# Mutating a minibinder against Rickettsia RP434

The target is the uncharacterized protein RP434 of Rickettsia prowazekii: MSPQIIELLIFAIIAFYIINKLITTLGSTSEEEQIKNKSYFGEPVIKDVTYSTVKDHKKVERNVSRTQDIKVFKDIIVENNINAVVDGIEQIHKRLYSFDPVKFINNAKTAFQMIIEAAYKKDVKELSELIDKRYLEEFEKIIPSYGDFFDSSALSAKYSEIYMFGNNIFIKLLFQGKNVVDKIEDLQEEWTFTRNANTKEVDWFLSNIERV

The starting design is a helical minibinder of 76 residues: SIEELMQEILRALSEGLQKAFELVQEREERGEMSEDEQREYREQLAIAAELLVAMALKTGNDKMARRVEPGARQTL

Co-folded model of the target and the binder:
């Protein structure tokens, strides 16, 4: 069994232990509260009612709204993952009510430009403000690869994957850039942005880059 | 496959972590935790989250290192 698989199993066991300990400790010490919450609501629908009160006419057109929501997102989501990404966006809305998937794409394109420019200028301070601390060392290894190429007008971004680990939200975007001049390879990379959902800070940080 | 199994494990742990976070958050909103308890539970949540992130990146990085390594070091 490879050392990497063993390491992953160890991480999984530790994470499971911590998570299970937290759930049992918080759940068992609040038996009266647990019973009270369970008895009166069964399955909590209060969050649903709160959202419906804000946009009630949107629910009346629920079939049309969901079709139009999927259609609106179709162009900004990688084709094979539309349903999974839509579900991920809904999960984000539970934590960040004002999250706008279209606005995020546009902001991510701007962040892409800022990171590339900071890398070209070797502006380590700006990079540390835009890149997750856990990834900064790895990013510094690939900085030489991003030289002078900077054609933001040809840059497109689509959602590839959205996932959450506890308080942390991860949004993976496929960036594609055409370089129609000469044989320079087209840009095709997946950038992962992360944010802690519990902070009041709205900033997203680059946490990974993958070339597709 | 092993890849599918690892992804299912990550999904299950992520759901569990989200549940644990919600329990902690609920108690914090009610004021039922001391500052020491809040710090301890938030630290434990952070440790678990760091482990899951490390697992996701390591699993993704291994597969993507085979596909990305030549491109990630693209020369000027």
């Amino acid at each position: 069994m490879s050392p990497q698989i063993i390491e992953l199993l160890i991480f999984a066991i530790i994470a499971f232990y911590i998570i299970n300990k937290l759930i049992t400790t918080l759940g068992s010490t609040s038996e009266e509260e647990q019973i009270k919450n369970k008895s009166y609501f069964g399955e909590p629908v209060i969050k649903d009612v709160t959202y419906s009160t804000v946009k009630d006419h949107k629910k009346v057109e629920r079939n049309v709204s969901r079709t139009q929501d999927i259609k609106v997102f179709k162009d900004i989501i990688v084709e094979n993952n539309i349903n999974a990404v839509v579900d991920g966006i809904e999960q984000i809305h539970k934590r960040l009510y004002s999250f706008d998937p279209v606005k995020f794409i546009n902001n991510a394109k701007t962040a892409f430009q800022m990171i590339i420019e900071a890398a070209y200028k070797k502006d380590v301070k700006e990079l540390s403000e835009l890149i997750d601390k856990r990834y900064l060392e790895e990013f510094e290894k690939i900085i030489p690869s991003y030289g002078d190429f900077f054609d933001s007008s040809a840059l497109s971004a689509k959602y590839s994957e959205i996932y959450m680990f506890g308080n942390n939200i991860f949004i993976k975007l496929l960036f594609q850039g055409k370089n129609v001049v000469d044989k320079i390879e087209d840009l095709q990379e997946e950038w992962t942005f992360t944010r802690n959902a519990n902070t009041k800070e709205v900033d997203w940080f680059l946490s990974n880059i993958e070339r597709v | 496959s092993i890849e599918e199994l690892m992804q299912e494990i990550l999904r299950a742990l992520s759901e569990g972590l989200q549940k644990a976070f919600e329990l902690v958050q609920e108690r914090e909103e009610r004021g039922e935790m001391s500052e020491d308890e809040q710090r301890e539970y938030r630290e434990q949540l952070a440790i678990a989250a760091e482990l899951l992130v490390a697992m996701a990146l390591k699993t993704g990085n291994d597969k993507m290192a085979r596909r990305v390594e030549p491109g990630a070091r693209q020369t000027l």

The target site includes a hydrophobic helix bearing L8, F11, I18, L22 and L26, and a set of strands bearing Y163, F165 and F170. Polar target residues such as R134, E161, N167 and N168 accompany these aromatics.

Every structure and outcome here is computed, and none has been checked by experiment. Each round mutates the parent sequence, meaning the best design so far.

## Round 1: Y41T/Q44K

After Y41T/Q44K, how well does this binder bind? Probably as poorly as before. Helix 2 loses an aromatic ring and gains a positive charge, but neither the starting design nor the variant can be placed reliably on the target. The parent sequence stays.

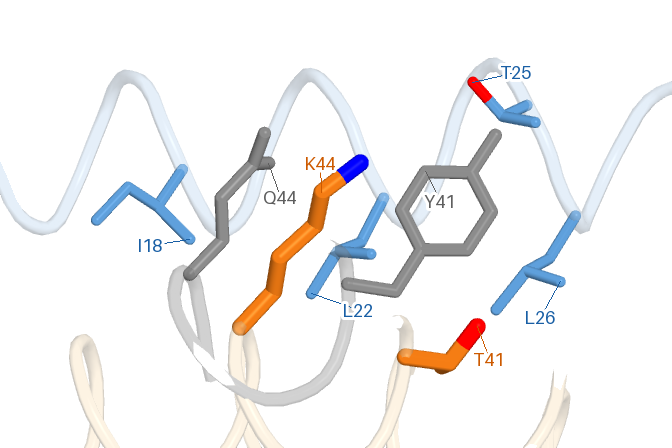
Y41T/Q44K near target I18, L22, T25 and L26, with old side chains gray, new ones orange and target residues blue. Here and below, any dashes link polar atoms that lie close in one sampled model; a bond that most other predictions lack is treated as absent in the text.

## Round 2: M55F/L76W

Would the M55F/L76W variant bind better or worse than the parent sequence? Neither, in the prediction. New aromatic rings in helix 2 and at the binder's tail leave its placement unresolved, and both are dropped.

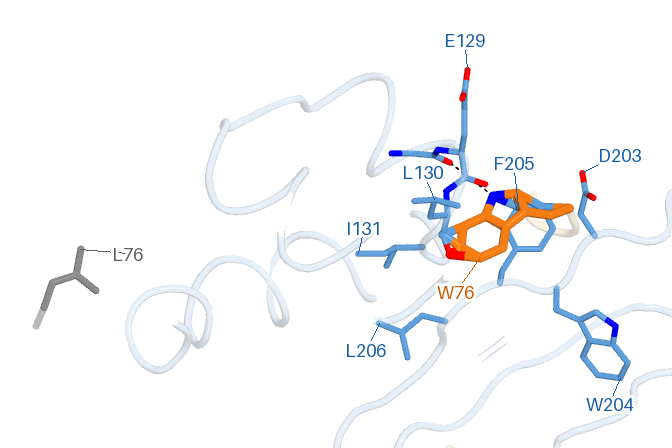
L76W near target L130, W204 and F205, with the old binder overlaid on the new pose.

## Round 3: R27K/A49T

Does R27K/A49T help or hurt? Neither is expected. Exchanging positive side chains in helix 1 and adding a hydroxyl in helix 2 yields no dependable complex, so the starting design remains.

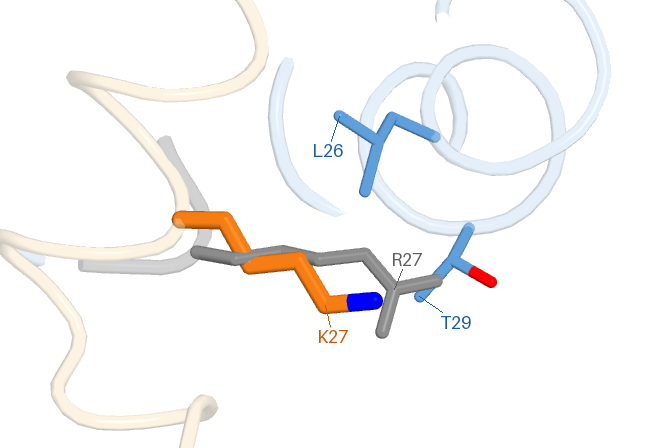
R27K near target L26 and T29, with the old binder overlaid on the new pose.

## Round 4: Q44S/A72M

Would Q44S/A72M make the binder better? Probably not; it looks equally poor. With a shorter side chain in helix 2 and a longer one in helix 3, there are still no trustworthy contacts to read. Neither mutation is kept.

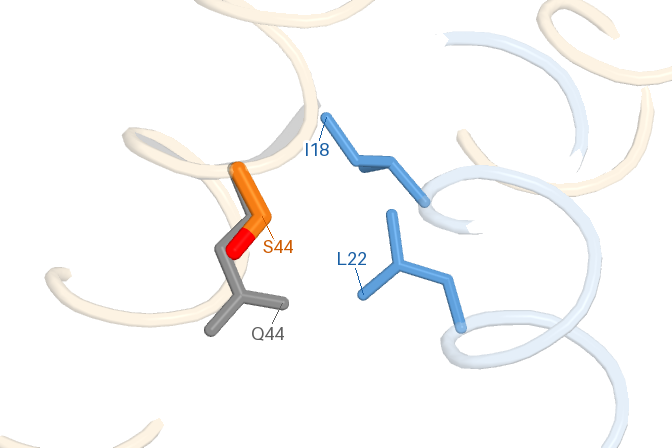
Q44S near target I18 and L22, with the old binder overlaid on the new pose.

## Round 5: E22A/P70D

After E22A/P70D, how well does this binder bind? Probably far better than before. A credible complex appears, with binder A22 in helix 1 against target G166, and binder D70 in helix 3 against target F170. Alanine may allow a closer approach, and removing proline may steady helix 3, but the effects cannot be separated. Both carry forward.

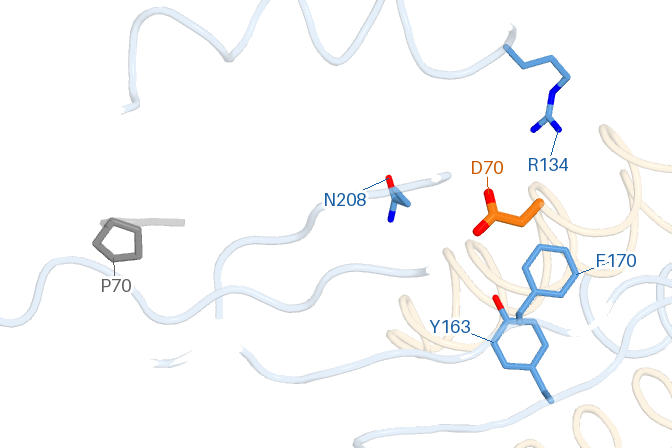
P70D near target Y163, F170 and N208, with the old binder overlaid on the new pose.

## Round 6: Q44M/M55F

Would the Q44M/M55F variant bind better or worse? It is predicted to be about the same. In helix 2, M44 retains glutamine's contact with target L22 and adds I18 and K21. Binder F55 still meets target L8 and A12 but loses F11. Gain and loss may cancel, and the parent sequence stands.

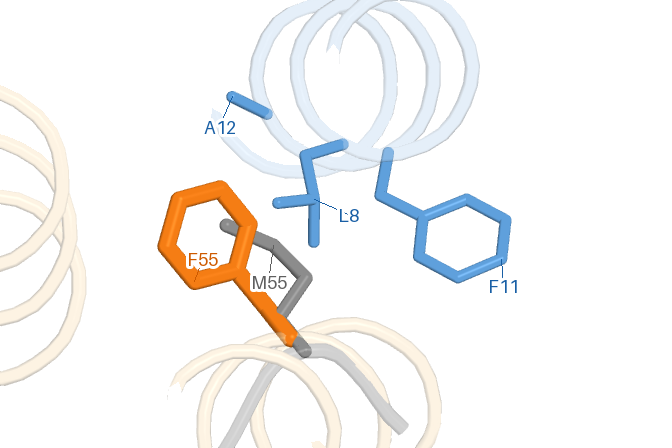
M55F with target L8, F11 and A12.

## Round 7: Q18F/Q44V

Does Q18F/Q44V help or hurt? It is predicted to hurt badly. In the parent sequence, Q18 in helix 1 rests on target F165, and Q44 on target L22. The variant has no reliable placement, so contacts cannot show which mutation is responsible. Both are discarded.

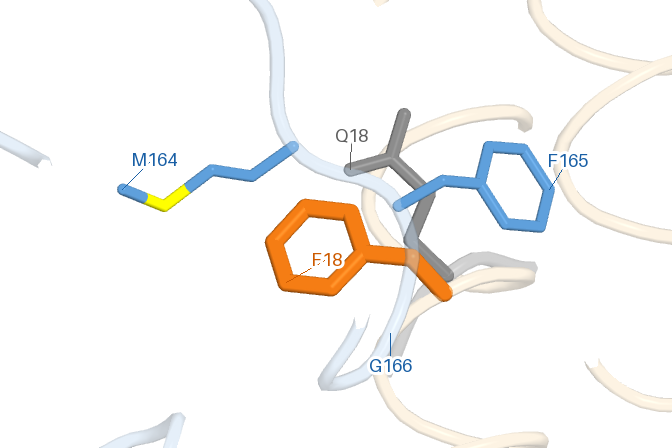
Q18F with target M164, F165 and G166.

## Round 8: I2D/Y41V

Would I2D/Y41V make the binder better? Probably, yes. Binder position 2 lets go of target I5, while V41 keeps tyrosine's contact with target L22 but no longer reaches L26. These losses do not explain the gain, although aspartate generally suits the start of a helix. Both mutations join the parent sequence.

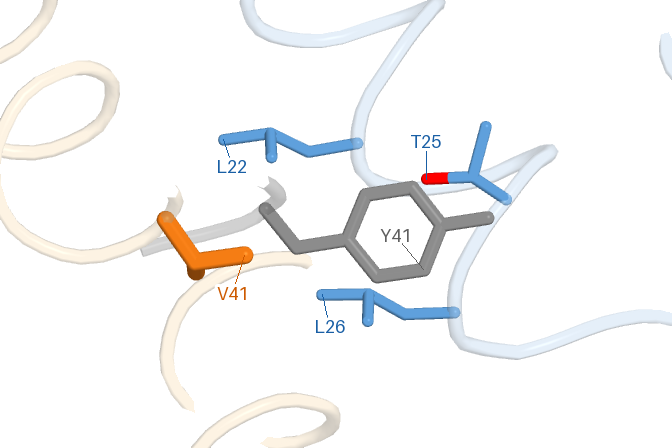
Y41V with target L22, T25 and L26.

## Round 9: M6V/D70L

After M6V/D70L, how well does this binder bind? Probably better than before. Binder D70 hydrogen-bonds to target Y163 and touches F170; leucine gives up that bond and spreads across target F170, T192, S207 and N208. In helix 1, V6 loses methionine's contact with target L8. The broader packing may account for the improvement, though leucine is not tested alone. Both are kept.

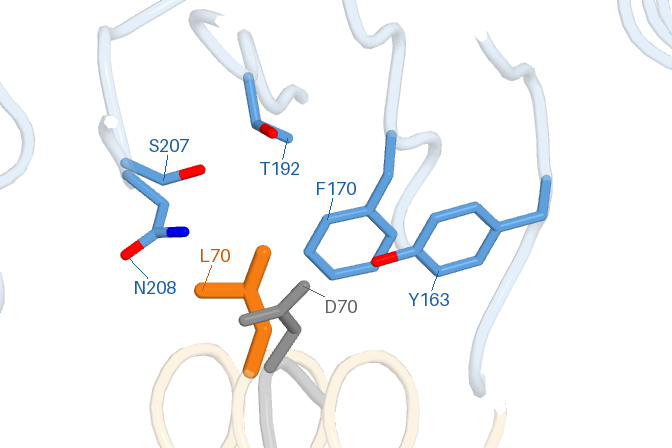
D70L with target Y163, F170, T192, S207 and N208.

## Round 10: F21S/L70V

Would the F21S/L70V variant bind better or worse than the parent sequence? Worse, by prediction. Serine removes the helix 1 ring that lies against target F165, and binder L17 and Q18 lose that partner too. The shorter V70 retains target F170 and N208 but misses T192 and S207. Either loss of packing could matter, and neither mutation is adopted.

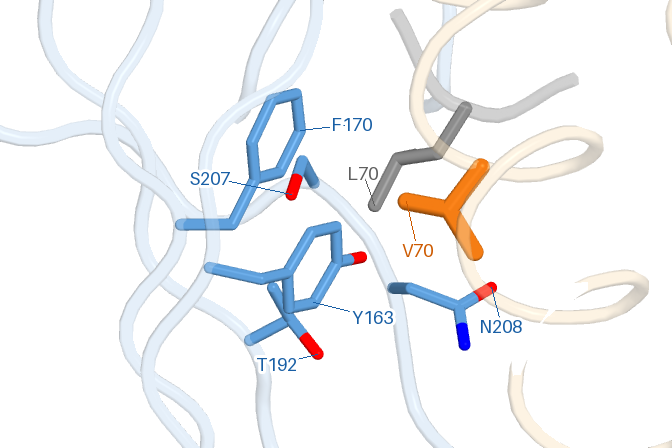
L70V with target F170, T192, S207 and N208.

## Round 11: K19E/Q44L/Q74V

Does K19E/Q44L/Q74V help or hurt? It is predicted to help greatly. In helix 1, E19 settles against target I23, which lysine only grazes. Binder L44 adds target I18 to its contact with L22, a sensible match for that nonpolar surface. In helix 3, V74 gives up glutamine's hydrogen bond to target D132 and contact with N168, but keeps F170, T194 and a backbone hydrogen bond to R134.

Elsewhere, binder Q25 and E26 gain hydrogen bonds to target N168 and N167 respectively, while binder R30 and R66 lose salt bridges. No single mutation can claim the credit, and all three carry forward.

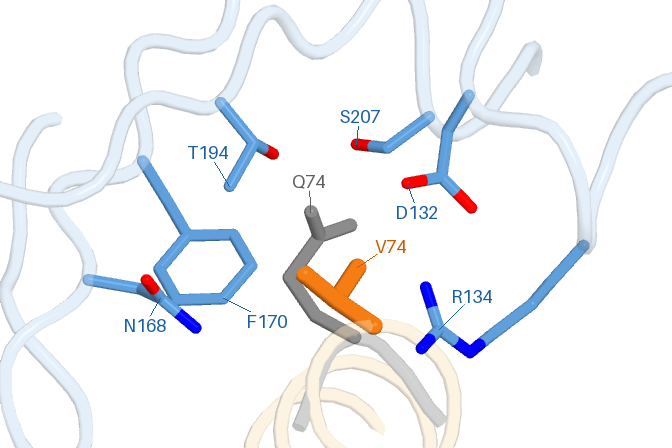
Q74V with target D132, R134, N168, F170 and T194.

## Round 12: A22E/L70I

Would A22E/L70I make the binder better? Probably not; it looks worse. The larger binder E22 lies against target G166 and N167, and the hydrogen bonds just gained by binder Q25 and E26 disappear. Binder I70, like valine, misses target T192 and S207. Crowding at the loop or branching close to the backbone may be the cost. The parent sequence stays.

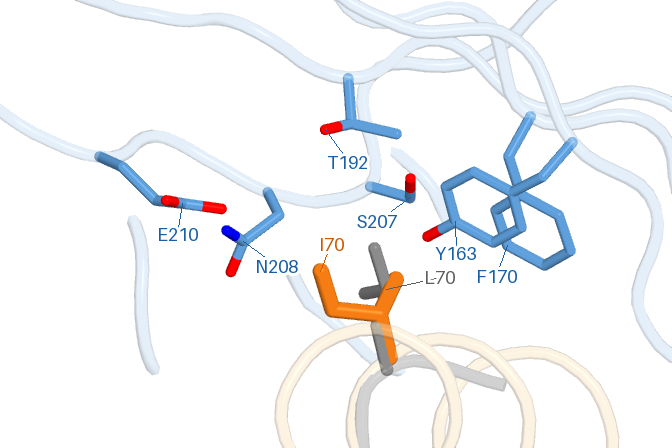
L70I with target F170, T192, S207, N208 and E210.

## Round 13: K58R/T75S

After K58R/T75S, how well does this binder bind? Probably about as well as before. In helix 2, R58 preserves the salt bridge to target E7 and adds contact with L8. In helix 3, S75 preserves the hydrogen bond to target N168. Similar chemistry appears to do a similar job, and neither mutation is kept.

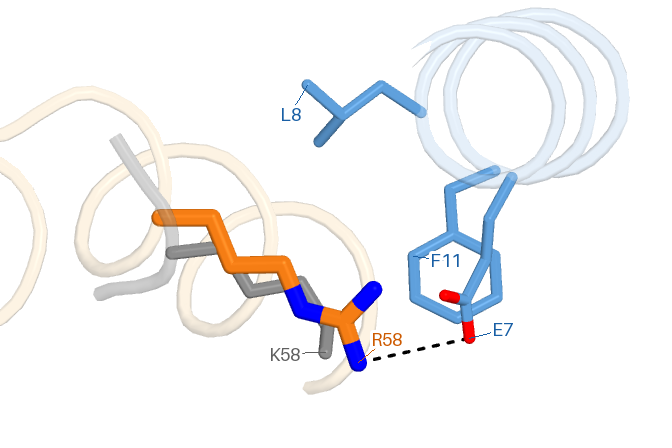
K58R with target E7, L8 and F11.

## Round 14: F21Y/D62T

Would the F21Y/D62T variant bind better or worse? Neither; the computed result is about the same. Binder Y21 meets target F165 as phenylalanine does, suggesting that either ring serves. Position 62 in helix 3 has no lasting target contact in either form. The parent sequence is unchanged.

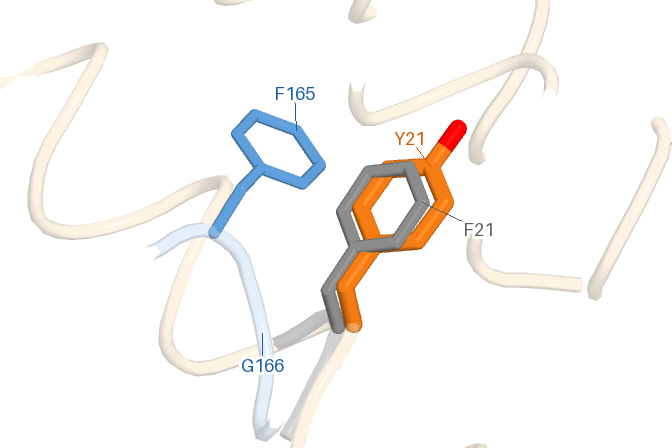
F21Y with target F165 and G166.

## Round 15: Q18S/L70D

Does Q18S/L70D help or hurt? Neither, as modelled. Binder S18 stays on target F165 and adds a hydrogen bond to the G166 backbone. Binder D70 keeps target F170, exchanging leucine's other contacts for packing and a hydrogen bond at Y163 and a salt bridge with K172. Binder R66 also gains salt bridges to target E190 and E210. These polar gains may offset the lost packing, but the parent sequence stays.

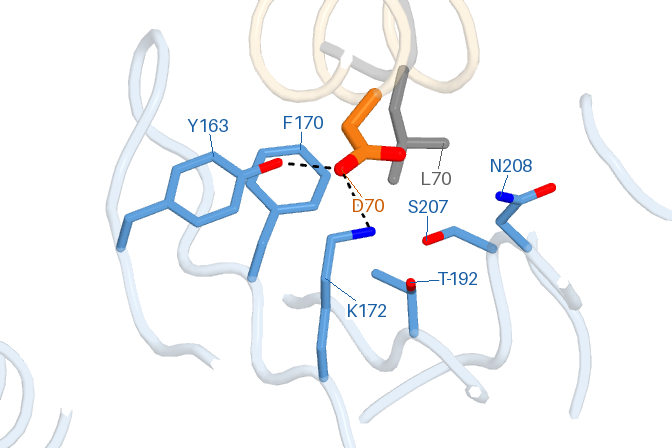
L70D with target Y163, F170, K172, T192 and S207.

## Round 16: R27L/L44V

Would R27L/L44V make the binder better? Probably not; it looks worse. In helix 1, L27 still touches target L26 and adds E31, but cannot make arginine's hydrogen bonds to T29 and the L26 backbone. Binder V44 keeps target I18 but trades L22 for K21. Either change may loosen the hold on the target helix, and both are dropped.

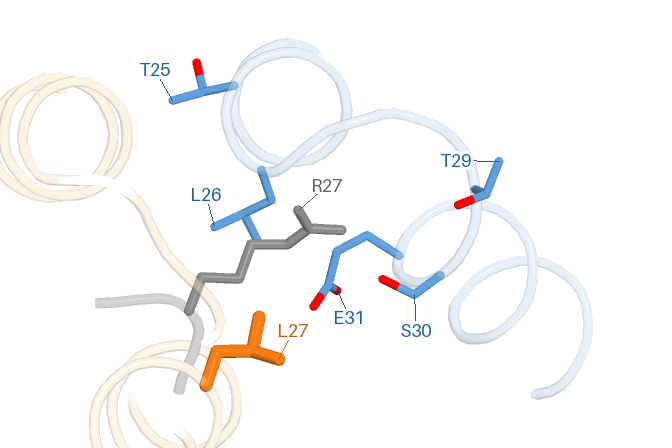
R27L with target L26, T29 and E31.

## Round 17: A22T/Q25T

After A22T/Q25T, how well does this binder bind? Probably about as well as before. Binder T22 only brushes target G166 and N167, losing alanine's backbone hydrogen bond. Binder T25 skims target N167 without glutamine's bonds to N167 and N168. New contacts elsewhere, including binder Q18 with the target G166 backbone, may compensate. Neither mutation carries forward.

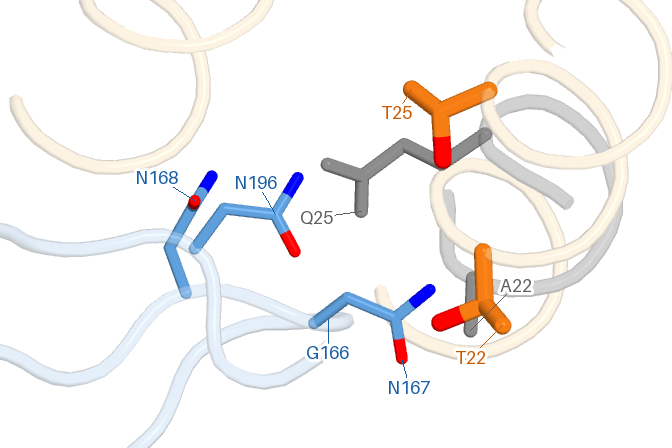
A22T/Q25T with target G166, N167, N168 and N196.

## Round 18: R67V/G71K

Would the R67V/G71K variant bind better or worse than the parent sequence? Far worse, by prediction. In helix 3, R67 forms a salt bridge with target E161 and leans on Y163, while binder G71 lies just within reach of target F165 and F170. The variant can no longer be placed with confidence. Losing the charge pair or forcing lysine into a tight space could each explain this, and both mutations are rejected.

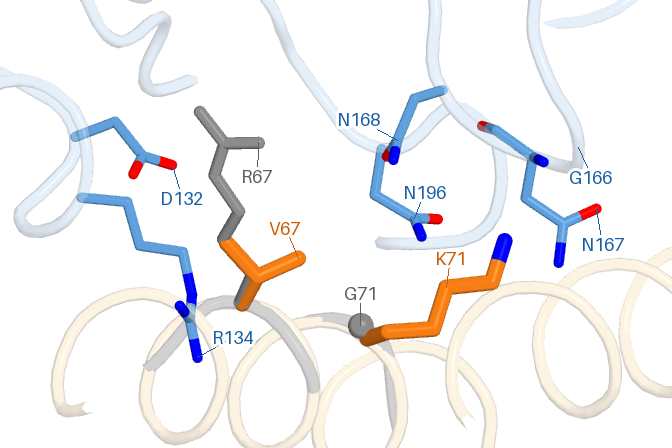
R67V/G71K with target D132, R134, N167 and N168, the old binder overlaid on the new pose.

## What this target wants from a binder

The best design comes from round 11: SDEELVQEILRALSEGLQEAFALVQEREERGEMSEDEQREVRELLAIAAELLVAMALKTGNDKMARRVELGARVTL

It carries I2D/M6V/K19E/E22A/Y41V/Q44L/P70L/Q74V, has a confidently modelled interface, and is predicted to bind far better than the start.

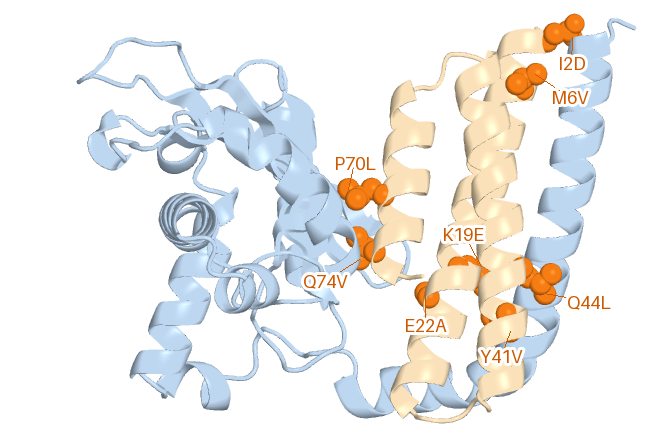
The whole final complex, with the target pale blue, the binder pale orange and side chains that differ from the start as orange spheres.

Along the target helix, the predictions favor nonpolar cover with polar ends. Binder V41, L44, L51 and M55 cover the stretch from target L22 to L8. A positive residue at binder position 58 pairs with target E7, and binder R27 hydrogen-bonds around target T29.

On the strands, they favor an aromatic ring at binder position 21 against target F165, a small residue at 22 beside target G166, and arginine at 67 facing target E161. Binder L70 and V74 cover target F170, with aspartate at 70 a comparable option alongside Q18S. Binder Q25 and T75 hydrogen-bond to target N168, although those bonds appear dispensable.

The predictions disfavor designs with valine at binder position 44, or proline, valine or isoleucine at 70. They also suggest caution with Q18F, F21S, A22E, R27L and R67V/G71K. Because every mutation is tested with others, each of these preferences remains an inference.